# Design review of a nanobody against RssC

A leucine in a loop of RssC, a sigma S regulator from the Klebsiella/Raoultella group, sat where the framework and CDR3 of a 125-residue nanobody met on the target's surface. All structures and binding changes here came from computation, and none was measured at the bench.

Target sequence: MKWTVLNTIICPHSGVAFSSICGLRFLKFIVWYEADILLIPGESMKLYSSKVLINNKYHFFKVYNIATYSDTQWESLRERPSCPS

Starting nanobody, numbered sequentially rather than by an antibody scheme: EVQLLESGGGLVQPGGSLRLSCAASGRTLSEYSVGWFRQAPGKGREFVATIRSDDGSTYYGDSVKGRFTISRDNSKNTAYLQMNSLRAEDTAVYYCAAGEGGAIILGGRGSYVYWGQGTQVTVSS

That leucine, target Leu38, lay against binder Phe37, Phe47, Ile104 and Leu106. The binder's framework also formed backbone hydrogen bonds with a target strand at Thr8 and Ile10, and salt bridges with a target helix at Arg78 and Glu79. Each design was made from the best one so far, called the parent.

1. Binder Thr50 was mutated to Phe and Tyr59 to Leu. Both CDR2 residues had rested on target Ile40, and the tyrosine also reached target Glu43. The pair was disfavored by the calculation. No reliable pose emerged, so crowding by the new ring and loss of the old one remained equally possible causes.

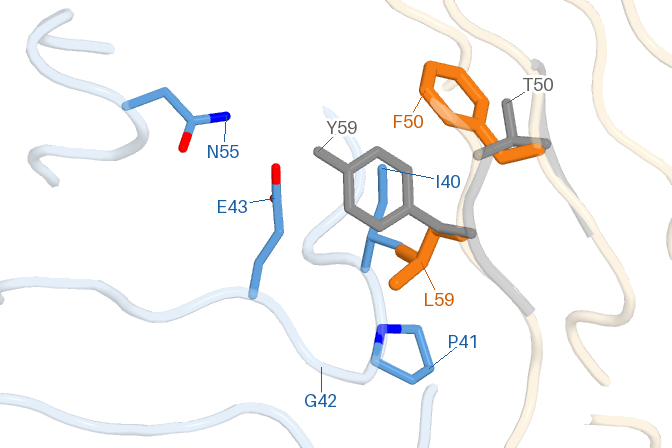
Thr50 to Phe and Tyr59 to Leu are laid onto the parent's pose, with old side chains gray, new ones orange, and target residues including Ile40, Pro41 and Glu43 blue. Only one of the repeated predictions is pictured each time, with dashes for its possible hydrogen bonds; some don't hold up in repeat predictions, and the text doesn't count them.

2. In CDR3, binder Leu106 was changed to Phe. The leucine had nestled among target Ile10, Gly15, Ala35, Ile37 and Leu38. Predicted affinity was lower. The binder could not be placed with confidence, but this nonpolar patch may have suited a branched side chain better than a larger, flat ring.

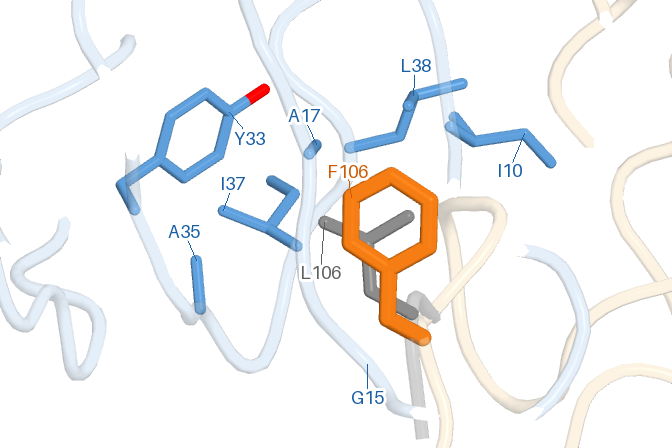
Leu106 to Phe is shown with target Ile10, Gly15, Ala35, Ile37 and Leu38.

3. Binder Ile105, a CDR3 residue lying against target Asp36, became Asp. The mutation was predicted to diminish binding and left the pose uncertain. A plausible reason was that it traded a packing contact for repulsion between carboxylates.

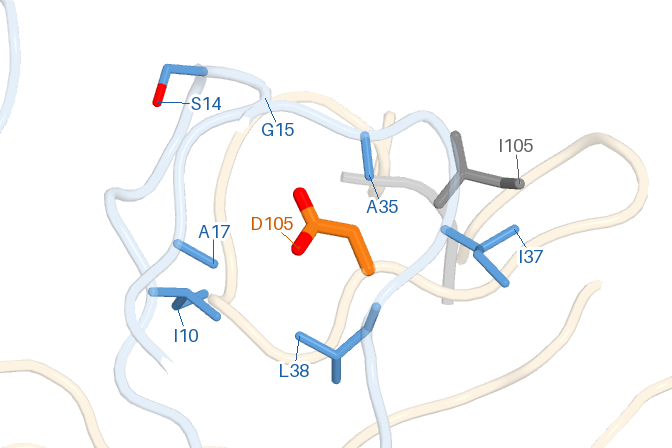
Ile105 to Asp is overlaid on the parent's pose, with target Ala35, Ile37 and Leu38 among the residues drawn.

4. Binder Gly108 to Phe added a ring where CDR3 had only grazed target Gly15, Glu34, Ala35 and Asp36. The calculation disfavored it and gave no dependable pose. A bulky hydrophobic group may have been a poor match for this acidic edge, or the loop may have needed glycine's flexibility.

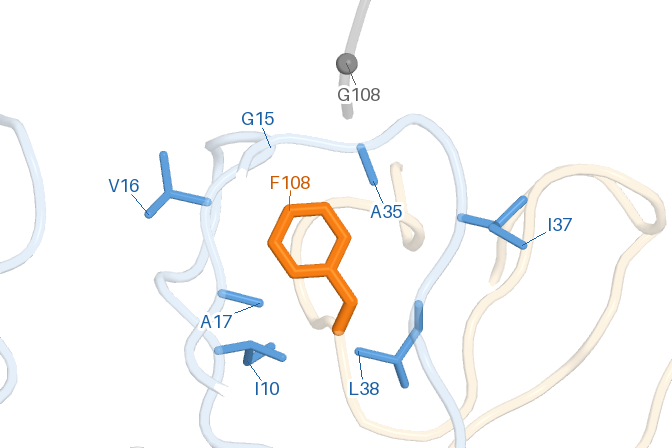
Gly108 to Phe is placed on the parent's pose, with target residues including Gly15, Val16 and Ala35.

5. This design combined binder Arg52 to Asn in CDR2 with Gly107 to Leu in CDR3. The arginine had formed a salt bridge with target Glu43, while the glycine brushed target Ser14 and Gly15. Predicted affinity was much lower, with no trustworthy pose. A short, neutral asparagine could not have kept the salt bridge, a possible cause, although the mutations were not separated.

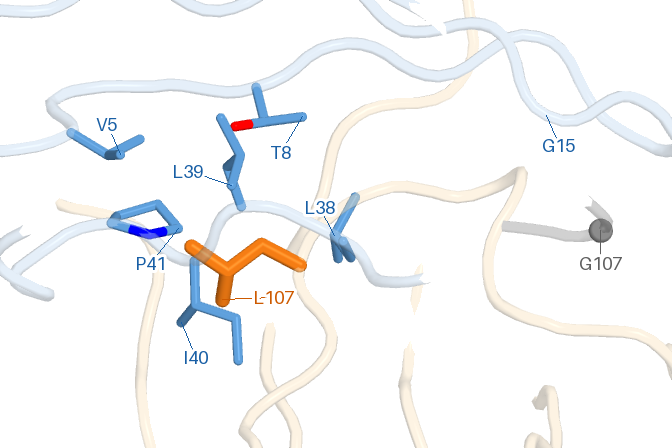
Gly107 to Leu is superimposed on the parent's pose, with target residues including Gly15, Leu38 and Ile40.

6. Binder Gly99 was mutated to Phe and Ala103 to Val, both in CDR3. The glycine had made no consistent target contact, and the alanine had touched target Ile37. The calculation strongly favored this design, which became the parent. Phe99 now covered target Ile40, and Val103 reached target Ile54 as well as Ile37. The pose shifted: binder Glu46, Arg52 and Tyr59 gained packing against target Ile9, Glu43 and Pro41, respectively. Meanwhile binder Gly44 lost its backbone bond to target Arg78, and binder Arg45 and Thr50 left target Pro12 and Ile40. Fuller burial of the target's isoleucines probably helped, though neither mutation could be credited alone.

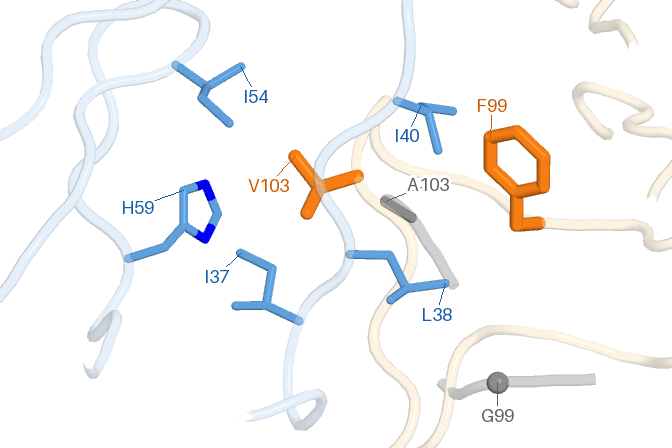
Gly99 to Phe and Ala103 to Val are shown with target Ile37, Leu38, Ile40, Ile54 and His59.

7. Binder Phe99 to Leu and Val103 to Ala shrank the side chains resting on target Ile40 and on target Ile37 and Ile54, respectively. Together they were predicted to diminish binding sharply. No pose was well defined, but the result suggested that this surface needed enough bulk at one or both positions, since the replacements were still nonpolar.

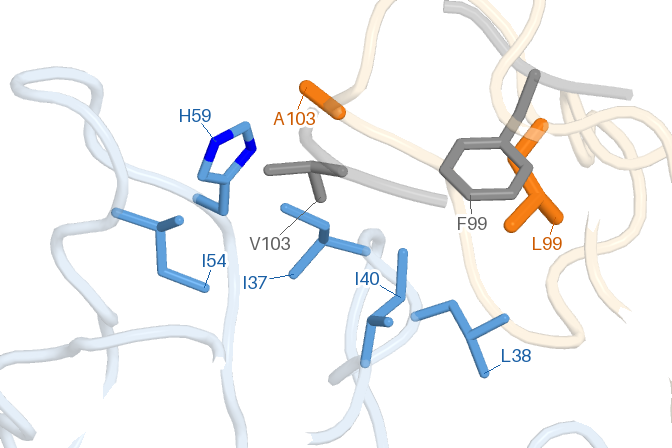
Phe99 to Leu and Val103 to Ala appear with target residues including Ile37, Ile40 and Ile54.

8. Binder Gly101, in CDR3 and without a regular partner on the target, was changed to Arg. This was strongly disfavored by the calculation, and the binder's placement became unclear. Contacts did not explain the loss; glycine may have allowed a turn that positioned its neighbors.

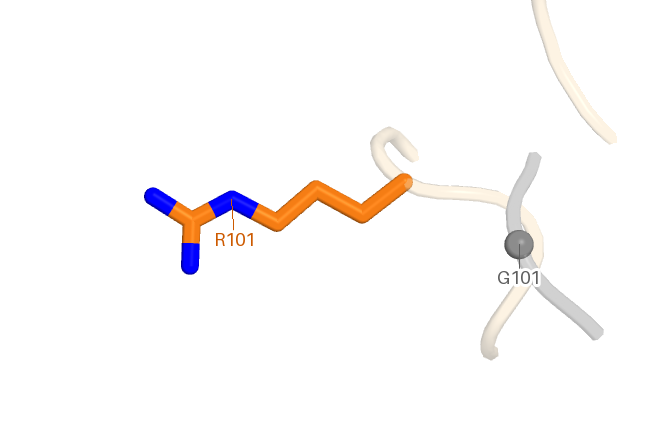
Gly101 to Arg is shown with no target residue close enough to draw.

9. Binder Arg52 became Leu and Gly107 became Asp. In the parent, the arginine had packed and paired its charge with target Glu43, and the glycine had shared a backbone hydrogen bond with target Asp36. Predicted affinity was far lower. Without a reliable pose, the reason could only be inferred: the design removed a positive charge beside one target acid and added a negative charge beside another.

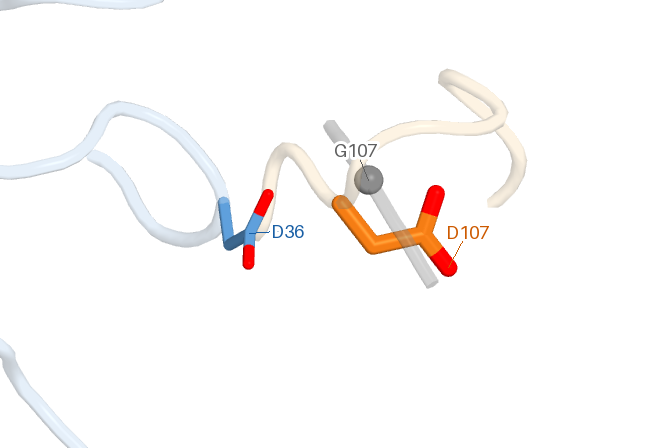
Gly107 to Asp is laid onto the parent's pose beside target Asp36.

10. Binder Tyr112 to Lys altered a CDR3 position that had no persistent contact with the target. The mutation was predicted to boost binding and was carried forward in the new parent. The lysine found no steady partner either, and binder Arg52 stopped packing against target Glu43. These contacts did not account for the gain, which might have reflected loop shape or a longer-range attraction to the target's acidic residues.

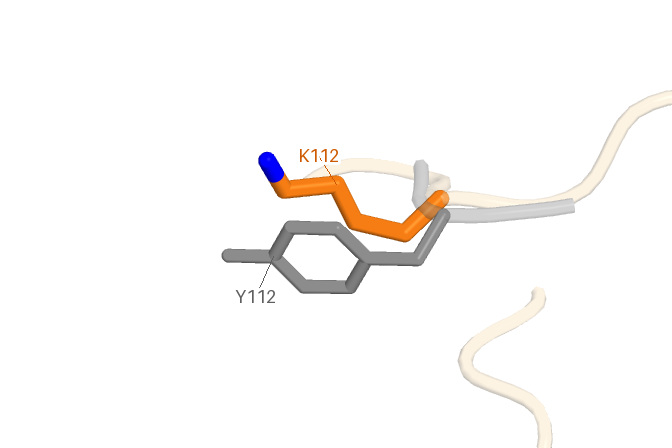
Tyr112 to Lys is shown without target residues, none being near enough to draw.

11. Binder Ile104 was mutated to Leu. This CDR3 isoleucine had lain across target Leu38 and Ile40, with its backbone hydrogen-bonded to that of Leu38. The calculation strongly disfavored the swap. Leucine kept those contacts, although binder Arg45 lost its packing against target Ile10. The size of the loss was largely unexplained; isoleucine's branching near the backbone may have steadied the extended shape that paired with the target.

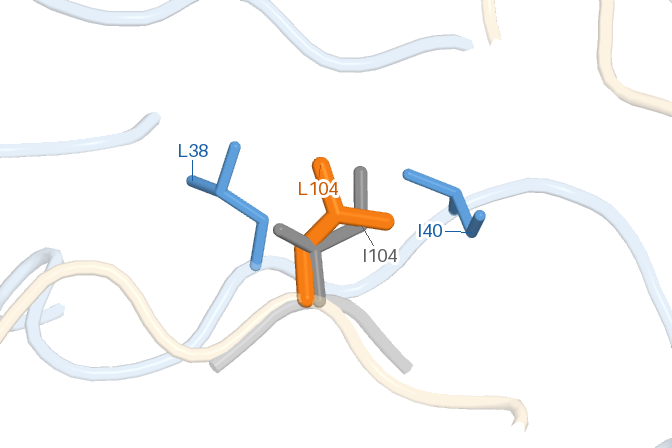
Ile104 to Leu is shown against target Leu38 and Ile40.

12. Binder Leu106 to Pro was paired with Gly107 to Asp. Both old residues had made backbone hydrogen bonds with target Asp36, and the leucine had also leaned on target Ala35 and Leu38. Predicted affinity was much lower. Pro106 touched only target Gly15, Asp107 held no stable contact, and the salt bridge from binder Lys43 to target Glu79 disappeared. Proline's lack of an amide hydrogen and aspartate's charge could each have helped detach this segment from Asp36.

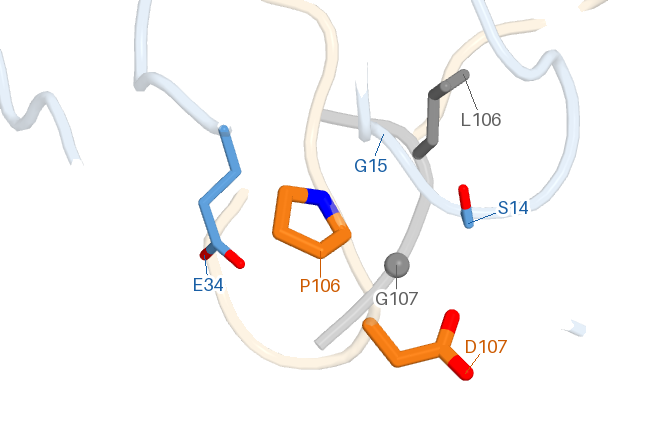
Leu106 to Pro and Gly107 to Asp are shown near target Ser14, Gly15 and Glu34, with the old binder laid onto the new pose.

13. Binder Gly107, bonded through its backbone to target Asp36, was changed to Arg. Predicted affinity was essentially unchanged, and the parent was retained. The arginine preserved the backbone bond, added packing and a salt bridge with Asp36, and hydrogen-bonded to the backbone of target Ala35. Glycine therefore seemed dispensable here, while the cost of desolvating and ordering a long side chain may have offset the new contacts.

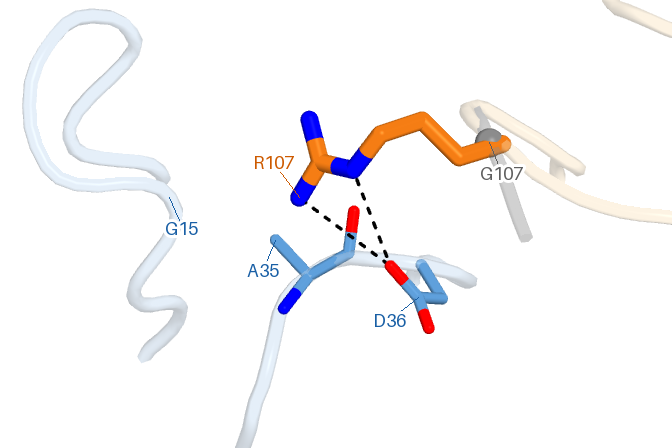
Gly107 to Arg is shown with target Gly15, Ala35 and Asp36.

14. This design took binder Phe99 to Leu and Ile104 to Tyr. Both had contacted target Ile40, and the isoleucine had also held target Leu38 through side chain and backbone. The pair was predicted to diminish binding greatly. Leu99 had no steady contact, while Tyr104 lay on target Ile37 without the backbone bond. Binder Ile105 moved onto target Leu38, suggesting that the loop had rearranged, perhaps because the tyrosine did not fit the isoleucine's place. The share due to each mutation remained unknown.

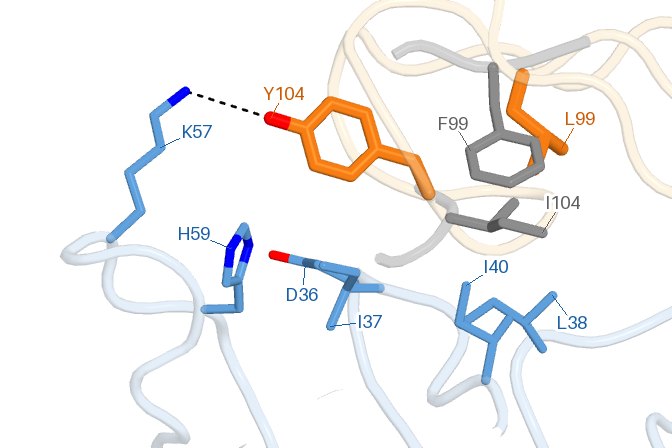
Phe99 to Leu and Ile104 to Tyr appear with target residues including Ile37, Leu38 and Ile40.

15. In CDR2, binder Tyr59 was mutated to Ser, removing a ring that had rested on target Pro41 and Gly42. The design was heavily disfavored by the calculation. Serine touched target Ile40 and hydrogen-bonded to the backbone of Pro41. Framework contacts also rearranged, with binder Gly44 regaining its bond to target Arg78 and binder Lys43 losing its salt bridge. A small polar group apparently could not replace broad aromatic packing over this loop.

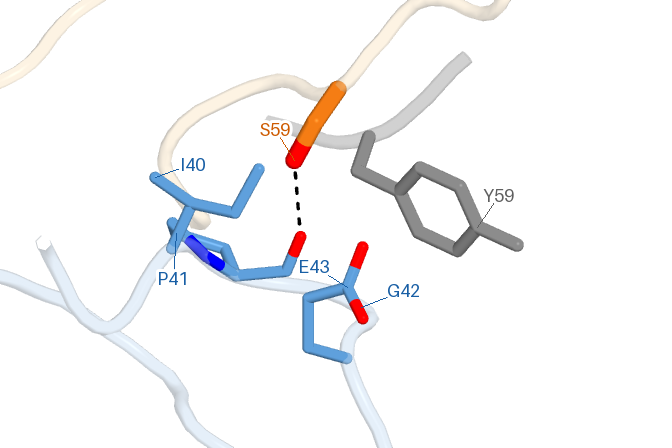
Tyr59 to Ser is shown with target Ile40, Pro41, Gly42 and Glu43.

16. Binder Val103 became Ala and Gly108 became Arg. In this parent the valine had touched target His59, and the glycine had only skimmed target Asp36. Predicted affinity was far lower. Ala103 met target Ile37 and Arg108 formed a salt bridge with target Glu34, but binder Phe99 left target Ile40 and binder Lys43 lost its salt bridge to target Glu79. The new charge pair probably did not repay those losses, whichever mutation caused them.

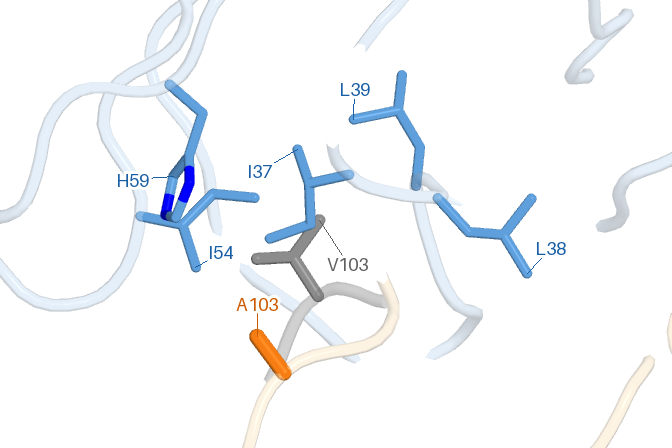
Val103 to Ala is shown with target residues including Ile37, Ile54 and His59.

The best design overall was design 10, carrying Gly99 to Phe, Ala103 to Val and Tyr112 to Lys. Its predicted affinity was much higher than that of the starting nanobody, and its interface was modelled with confidence.

Final sequence: EVQLLESGGGLVQPGGSLRLSCAASGRTLSEYSVGWFRQAPGKGREFVATIRSDDGSTYYGDSVKGRFTISRDNSKNTAYLQMNSLRAEDTAVYYCAAFEGGVIILGGRGSKVYWGQGTQVTVSS

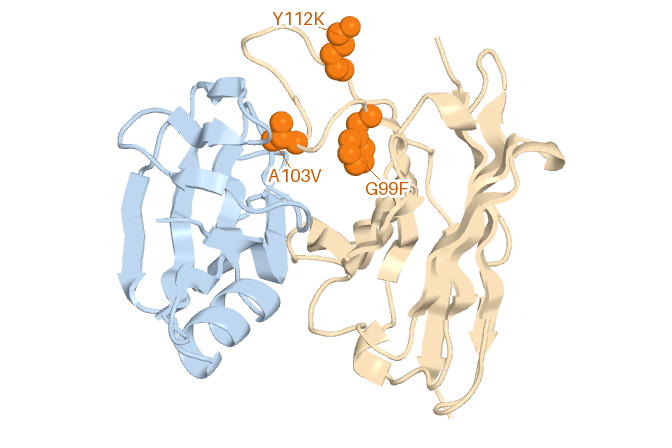
The whole final complex is shown with the target pale blue, the binder pale orange and the side chains that differ from the start as orange spheres.

The predictions favored a binder that covered the target loop from Ala35 to Gly42 with closely fitting nonpolar groups. Single mutations supported a β-branched isoleucine at binder position 104 over target Leu38 and Ile40, an aromatic residue at 59 over target Pro41, and leucine rather than phenylalanine at 106. Binder Phe99 and Val103 were favored as a pair, and Lys112 was favored without a steady contact. Beneath this packing, backbone hydrogen bonds joined binder positions 104, 106 and 107 to the target loop, and the unmutated framework residues Arg45 and Phe47 to the target strand.

The calculation disfavored Asp at binder position 105 and large side chains in place of Gly101 or Gly108. It also disfavored designs that removed binder Arg52, put Pro at 106 or put Asp at 107, though each of these came with a second mutation. New salt bridges to the target's acidic edge brought no predicted gain in the designs that made them. Above all, the predictions favored preserving the backbone pairing and the close hydrophobic fit around target Leu38 and Ile40.